Student: The target is Mini-ribonuclease 3 from Bacillota, possibly just one domain of it: MNESGNVLAFIGDAVLSLQVREYLVSKGVSQLSRLQQQSTRFVSASAQAEFMVSLIESDLLNETEVNVYKRGRNAKSKSVAKNADVITYRIATGFEALWGYLYLEGHHKRLDQLWSEFIKKVESQ

The starting binder is a nanobody, numbered sequentially along its chain: QVQLQESGGGLVQAGGSLRLSCTASGRTISSLMIGWFRQAPGKEREFVATVVLLLDVDDYADSVKGRFTISRDNAKNTVYLQMNSLKPEDTAVYYCAARSIRLRLSRRNYEYWGQGTQVTVSS

Structure prediction before any mutation:
Amino acid sequence: MNESGNVLAFIGDAVLSLQVREYLVSKGVSQLSRLQQQSTRFVSASAQAEFMVSLIESDLLNETEVNVYKRGRNAKSKSVAKNADVITYRIATGFEALWGYLYLEGHHKRLDQLWSEFIKKVESQ
Amino acid sequence: QVQLQESGGGLVQAGGSLRLSCTASGRTISSLMIGWFRQAPGKEREFVATVVLLLDVDDYADSVKGRFTISRDNAKNTVYLQMNSLKPEDTAVYYCAARSIRLRLSRRNYEYWGQGTQVTVSS
């Protein structure tokens, strides 16, 4: 996959959002306003950045995955959320690039493994 | 507890360079978000630069981009601020600050502060 870090993050954002929405529906959340409210706990830049900290600390990523994270982290930003911290935004973009890479390259078993760790981390908070 | 000690300040002519050091004790710098701040006489303290060393991500104030660079020496548990092409308006007391990366990442709300080191840039 030779896509830029921004393109990978673009895909990863959608993949993560879909996974979160499916998860919340599977948990019995049926009202749209609660689905939107609850999803923020998972898809926020802070949640993504905190998970990346845990992945790096635990040395769970291989060299290719770390390099993909760096491509997203280093991607030139065209727009940044007004209240987002630049450091947090860059880390989150790296995480989304990793997610997009795993999805586009068909690494679904790996993506499922990391998804399980992600949910475990967010729900323990 | 984390303790921070700055060094490397001094007097330098405009266009010159200095390297500030921030040595941490109590915790490894890889578990910290390190920030540099400065305060000129009569002014409020302002952000200069920050780094999350574990994730190799940094940020700089617009006024110092391209002139200042953060580096590290893990064996000495030290972060450096290399300051090049110094200008008189860079004159200030420079502070090193730290916070745990296990807390919410922010370039504000630093928990630990050094005592500061004076940098004076003459014209």
């Amino acid at each position: 996959m030779n896509e830029s870090g921004n393109v990978l993050a673009f895909i990863g954002d959608a993949v993560l959002s879909l996974q979160v929405r499916e998860y919340l529906v599977s948990k019995g959340v049926s009202q749209l306003s609660r689905l939107q409210q609850q999803s923020t706990r998972f898809v926020s830049a802070s949640a993504q950045a905190e998970f990346m900290v845990s992945l790096i600390e635990s040395d769970l990523l291989n060299e290719t995955e770390v390099n993909v994270y760096k491509r997203g982290r280093n991607a030139k930003s065209k727009s940044v959320a007004k209240n987002a911290d630049v450091i947090t935004y860059r880390i989150a973009t790296g995480f989304e690039a990793l997610w997009g890479y795993l999805y586009l390259e068909g690494h679904h078993k790996r993506l499922d493994q990391l998804w399980s760790e992600f949910i475990k981390k967010v729900e323990s908070q | 507890q984390v303790q921070l000690q700055e060094s490397g300040g001094g007097l330098v002519q405009a266009g010159g360079s200095l390297r500030l050091s921030c040595t941490a004790s109590g915790r490894t710098i890889s578990s910290l978000m390190i920030g540099w701040f400065r305060q000129a006489p009569g002014k409020e303290r302002e952000f200069v630069a920050t780094v999350v060393l574990l994730l190799d991500v940094d940020d700089y104030a617009d006024s110092v981009k391209g002139r200042f660079t953060i580096s590290r020496d893990n064996a000495k548990n030290t972060v450096y601020l290399q300051m090049n092409s110094l200008k008189p308006e860079d004159t200030a007391v420079y502070y090193c600050a730290a916070r745990s990366i296990r807390l919410r990442l922010s370039r504000r709300n630093y928990e630990y502060w050094g005592q500061g080191t004076q940098v004076t840039v003459s014209s």

How does it sit?

Tutor: Mostly through CDR2, against the target's helices. Binder L55 lies among target M52, V53, Y69 and I91, while binder V57 rests against R73, I87, R90 and I91. From CDR3, I101 meets target V53, and R104 and L105 form hydrogen bonds. Every structure and binding change here is a computational prediction rather than an observation.

Student: Each round mutates the template, the best design so far. We begin with L to F at position 54, where leucine lies against target I56 and E57. What happens?

Tutor: The variant is a poorer predicted binder. The model cannot place it reliably, so I can only suggest that the rigid ring fits less well than leucine.

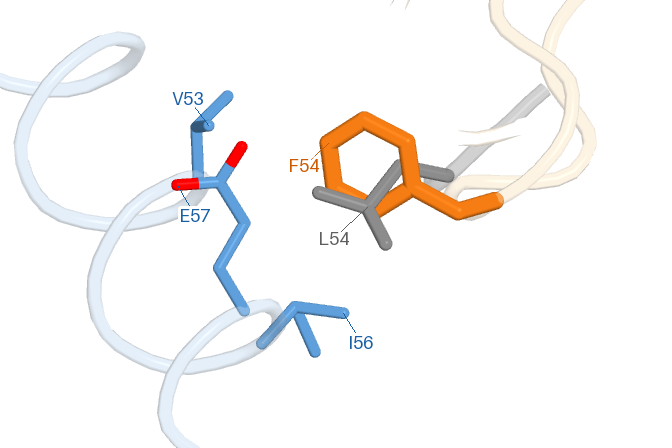
L to F at binder position 54 is shown near target V53, I56 and E57, with the old side chain gray, the new one orange and target residues blue, as in all close-ups. Here and below, any dashes link polar atoms that lie close in one sampled model; the text goes by what most predictions agree on, which may be fewer bonds.

Student: What about T to W at position 50 with D to P at position 58? The threonine touches target I87, and the aspartate has a backbone hydrogen bond to target R90.

Tutor: That pair is computed to be unfavorable, and its pose is uncertain. Tryptophan adds bulk and proline restricts the backbone, so either could disturb CDR2.

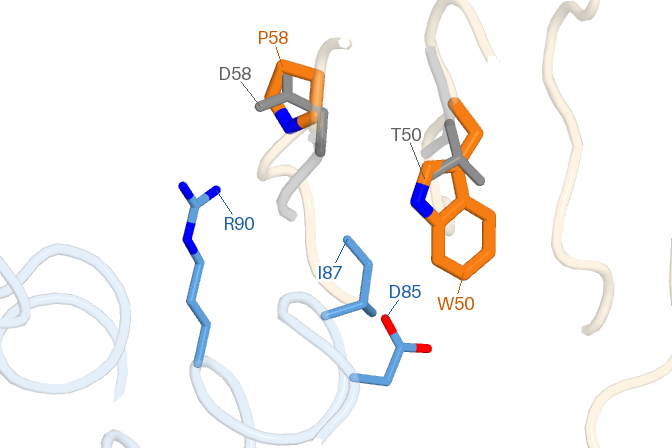
T to W at position 50 and D to P at position 58 appear near target D85, I87 and R90, with the variant laid onto the template's pose.

Student: Next come D to E at position 56 and D to G at position 59. The former has a backbone hydrogen bond to target R73, and the latter sits against target V86 and I87.

Tutor: Predicted affinity decreases, with no dependable pose to inspect. Glycine removes a side chain that met the target, but this round cannot separate the two mutations.

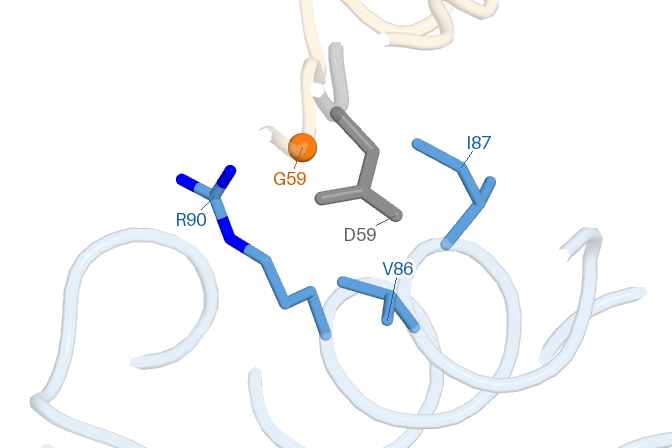
D to G at position 59 is shown with target V86, I87 and R90.

Student: And L to G at position 103 with R to P at position 104? The leucine has no lasting contact, while the arginine hydrogen-bonds to target S46.

Tutor: Together they are predicted to boost binding, and both enter the template. G103 only grazes target E50, and P104 grazes target S46 and E50. Such faint contacts explain little. Perhaps flexible glycine beside rigid proline favors a useful turn in CDR3.

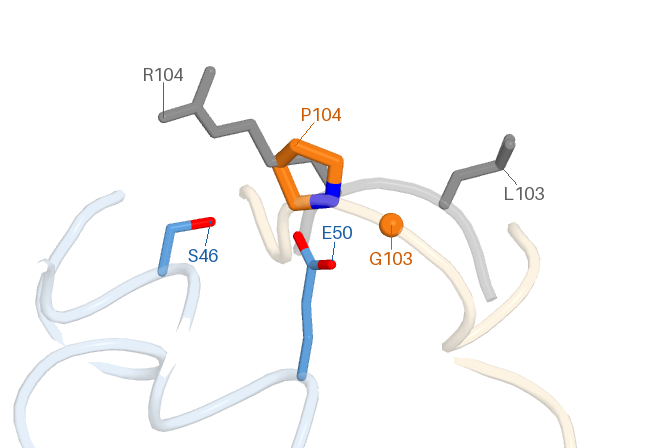
L to G at position 103 and R to P at position 104 are shown with target S46 and E50.

Student: Now D to E at position 56 comes with R to D at position 108. In this template D56 only brushes target R73, and R108 brushes target N83.

Tutor: This is a better predicted binder, so both mutations are carried forward. E56 makes a backbone hydrogen bond to target R73, while D108 has no persistent contact. Glutamate's longer reach may suit the nearby positive target residues K70 and R73, though either mutation could be responsible.

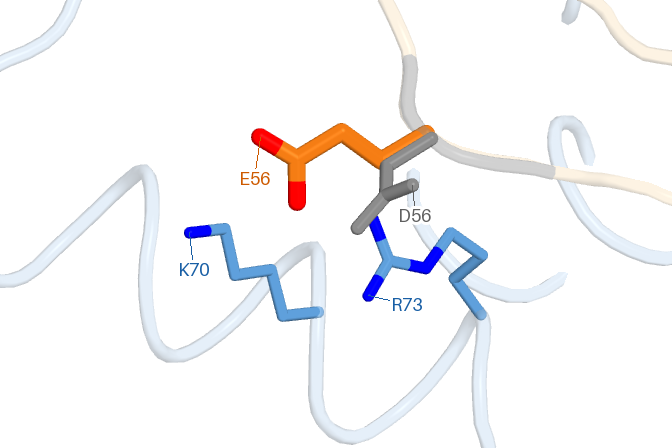
D to E at position 56 is shown with target K70 and R73.

Student: How about G to S at position 103 with L to V at position 105? The glycine grazes target E50, and the leucine has a backbone hydrogen bond to target T88.

Tutor: They are predicted to destabilize the complex. S103 just reaches target S46, and V105 trades the hydrogen bond for a faint contact with target D85. Binder M33 and R99 pick up D85, and binder L55 meets target I56, but binder R102 loses its salt bridge to target E57. CDR3 seems to settle less favorably.

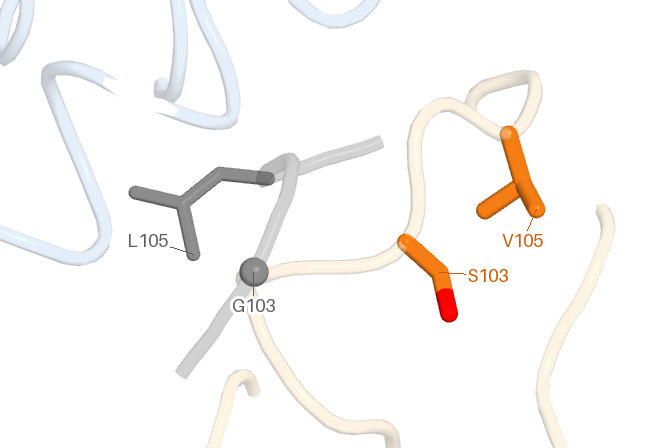
G to S at position 103 and L to V at position 105 are shown with the old binder laid onto the new pose.

Student: Suppose G to S at position 103, beside target E50, comes with D to Q at position 58, whose backbone bonds to target R90?

Tutor: Predicted affinity decreases sharply. Q58 keeps the backbone bond, and S103 makes no regular contact. Removing a negative charge near an arginine could be costly, as could losing glycine's flexibility, but neither is isolated here.

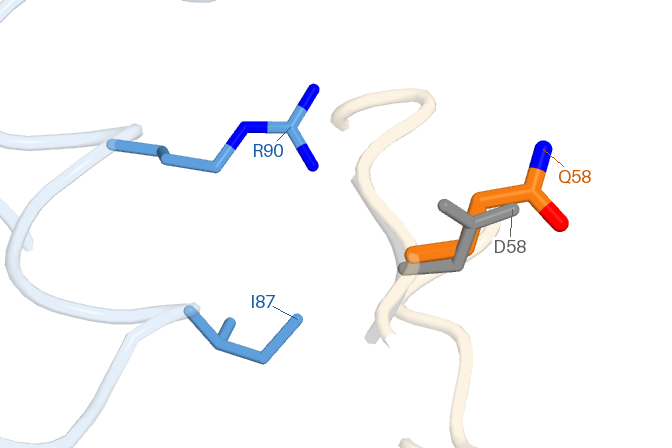
D to Q at position 58 is shown with target I87 and R90.

Student: What does G to T at position 103 do alone, given glycine's light touch on target E50?

Tutor: It is computed to be unfavorable. Threonine still grazes E50, and binder P104 now presses against it, so lost contact is no explanation. The turn may need backbone angles that glycine adopts most easily, which would also fit the serine rounds.

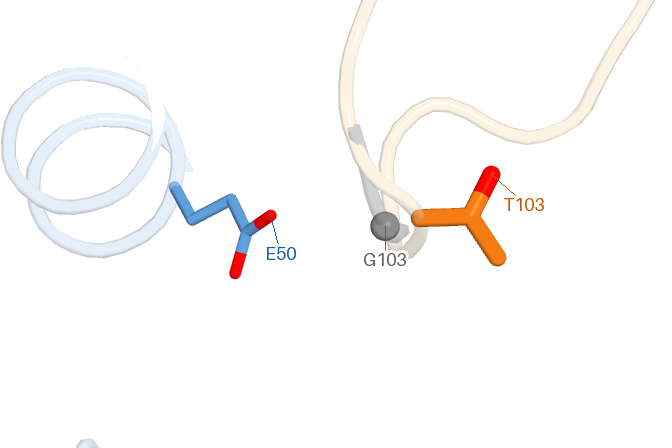
G to T at position 103 is shown with target E50.

Student: Then there is V to L at position 57, where valine nestles against target R73, I87, R90 and I91.

Tutor: That is predicted to diminish binding greatly. Leucine touches the same residues, but its neighbors adjust. Binder L55 exchanges target M52 for I56, binder D59 loses target V86, and binder E56 gains a salt bridge to target K70. I infer that the site fits valine closely and the larger side chain displaces the loop.

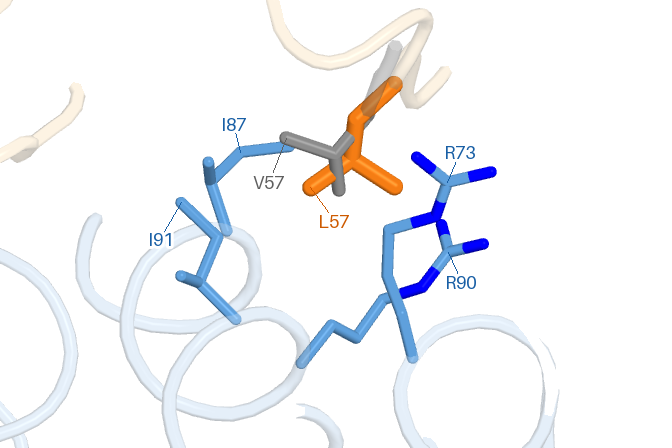
V to L at position 57 is shown with target R73, I87, R90 and I91.

Student: How does L to F at position 54 fare on the current template? Leucine still lies against target I56 and E57.

Tutor: It is a much poorer predicted binder, again without a trustworthy pose. A loss on both templates suggests that the ring itself is ill suited here.

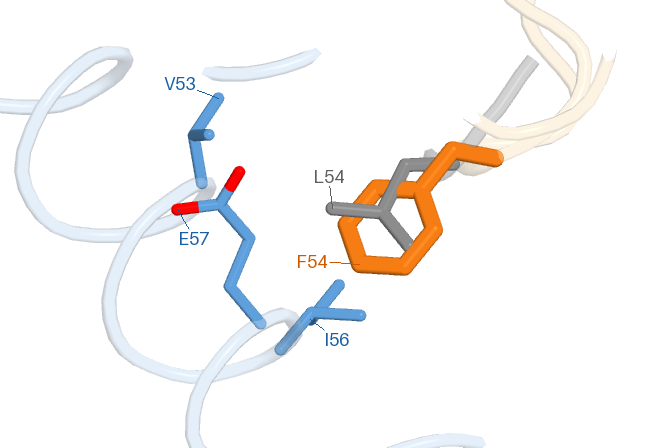
L to F at position 54 is shown with target V53, I56 and E57.

Student: And L to K at position 105, the residue with the backbone hydrogen bond to target T88?

Tutor: The mutation is predicted to destabilize the complex strongly. Lysine finds no stable partner and the pose shifts, bringing binder S31, L55 and I101 to target E57, I56 and A49, respectively. Leucine's size and nonpolar shape may hold the backbone in place, since the bond also disappeared in the valine variant.

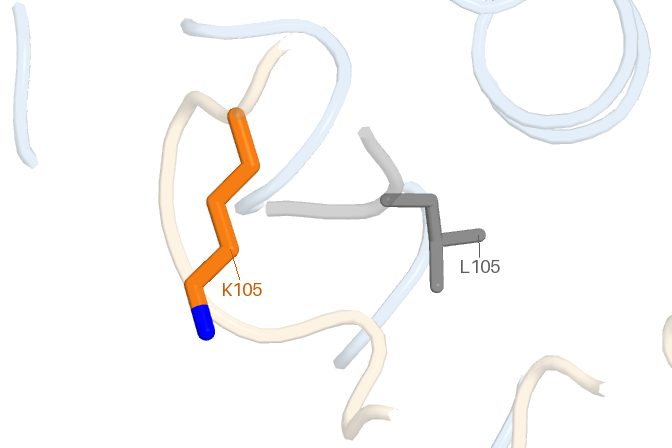
L to K at position 105 is shown with the old binder laid onto the new pose.

Student: What of G to R at position 103 with L to V at position 105? The old residues skim target E50 and bond to target T88, respectively.

Tutor: The combination is computed to be very unfavorable. Neither new residue holds a contact, so arginine does not pair with E50. Binder R99 gains a salt bridge to target D85, and binder P104 settles against target S46 and T88. These gains apparently cannot make up for disturbing the loop.

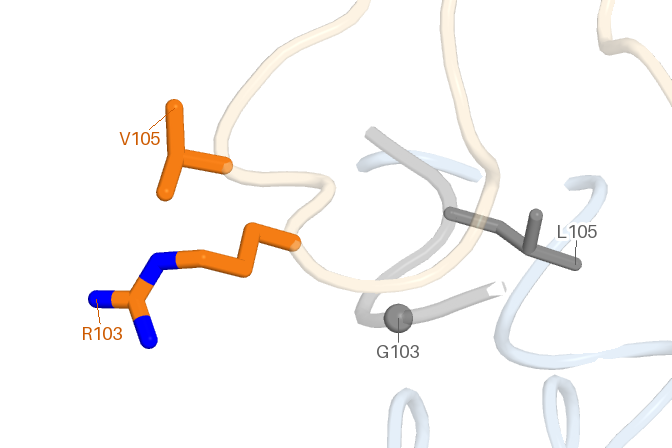
G to R at position 103 and L to V at position 105 are shown with the old binder laid onto the new pose.

Student: Consider L to V at position 55. Here leucine contacts target M52, V53 and I91, with a backbone hydrogen bond to target R73.

Tutor: Predicted affinity is about unchanged, and the template keeps leucine. Valine gives up target M52, gains I56 and retains the rest. One hydrophobic contact seems to stand in for another.

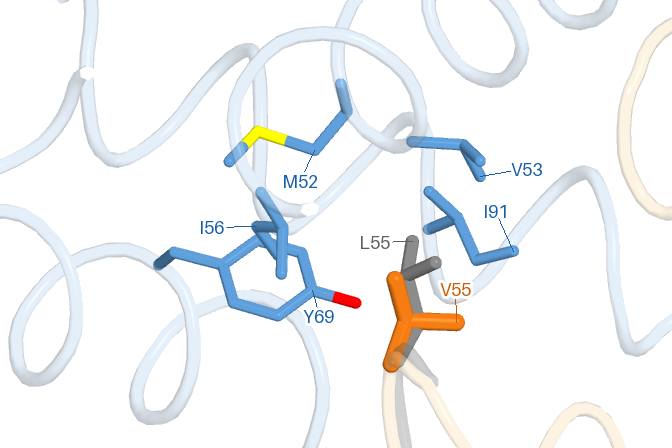
L to V at position 55 is shown with target M52, V53, I56, Y69 and I91.

Student: What about E to F at position 56 with S to A at position 106? The glutamate's backbone bonds to target R73, and the serine is in slight contact with target D85.

Tutor: Those are predicted to diminish binding. F56 keeps the bond and leans on target K70, while A106 has no consistent contact. Binder L55 gains target I56, but binder D59 loses target I87. Giving up an acid beside positive residues may hurt, although alanine could share the blame.

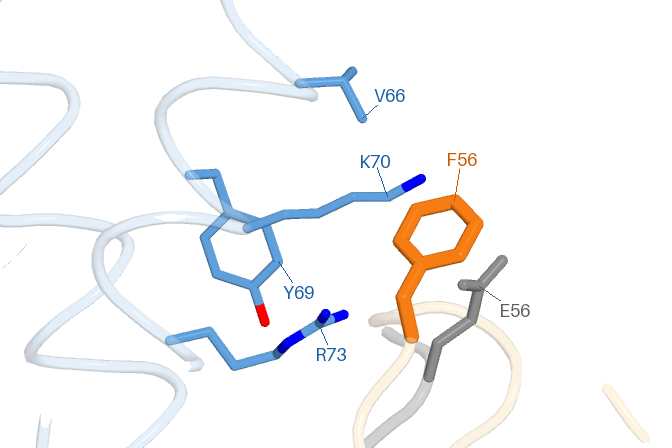
E to F at position 56 is shown with target V66, Y69, K70 and R73.

Student: And L to M at position 55, where leucine meets target M52, V53 and I91 and bonds to R73 through the backbone?

Tutor: Predicted affinity increases greatly, and this becomes the template. Methionine keeps all those contacts and adds target I56 and Y69. Binder E56 also gains a salt bridge to target R73, and binder L105 rests on target I87. The long, flexible side chain probably fills a hydrophobic hollow that leucine and valine only partly occupy.

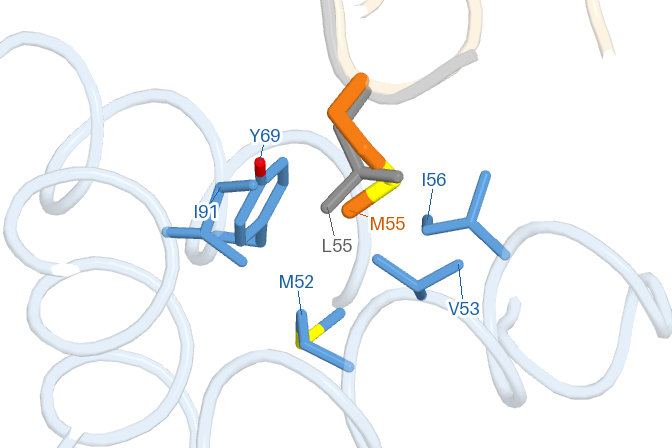
L to M at position 55 is shown with target M52, V53, I56, Y69 and I91.

Student: Which design is best overall?

Tutor: That one, a far better predicted binder than the start, with a confidently modelled interface. It carries M55, E56, G103, P104 and D108: QVQLQESGGGLVQAGGSLRLSCTASGRTISSLMIGWFRQAPGKEREFVATVVLLMEVDDYADSVKGRFTISRDNAKNTVYLQMNSLKPEDTAVYYCAARSIRGPLSRDNYEYWGQGTQVTVSS

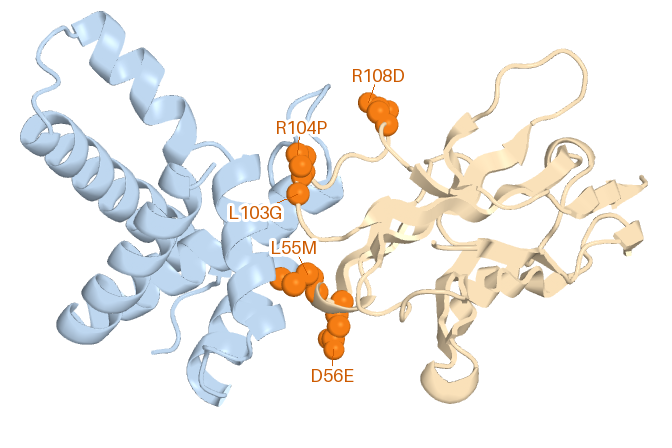
The whole final complex is shown with the target pale blue, the binder pale orange and side chains that differ from the start as orange spheres.

Student: So what does this target want from a binder?

Tutor: The predictions favor a closely fitted, hydrophobic CDR2. They prefer flexible methionine at position 55, compact valine at 57 against target I87, R90 and I91, and leucine at 54 against target I56 and E57. Around that core, E56 forms salt bridges with target K70 and R73, D58 bonds to target R90, and T50 and D59 meet target I87, though these positions changed only in pairs.

In CDR3, the predictions favor glycine at 103, with proline beside it, and leucine at 105. I101 covers target V53, and R102 pairs with target E57. They disfavor phenylalanine at 54, leucine at 57, larger residues at 103 and lysine at 105, even where such mutations bring new contacts elsewhere.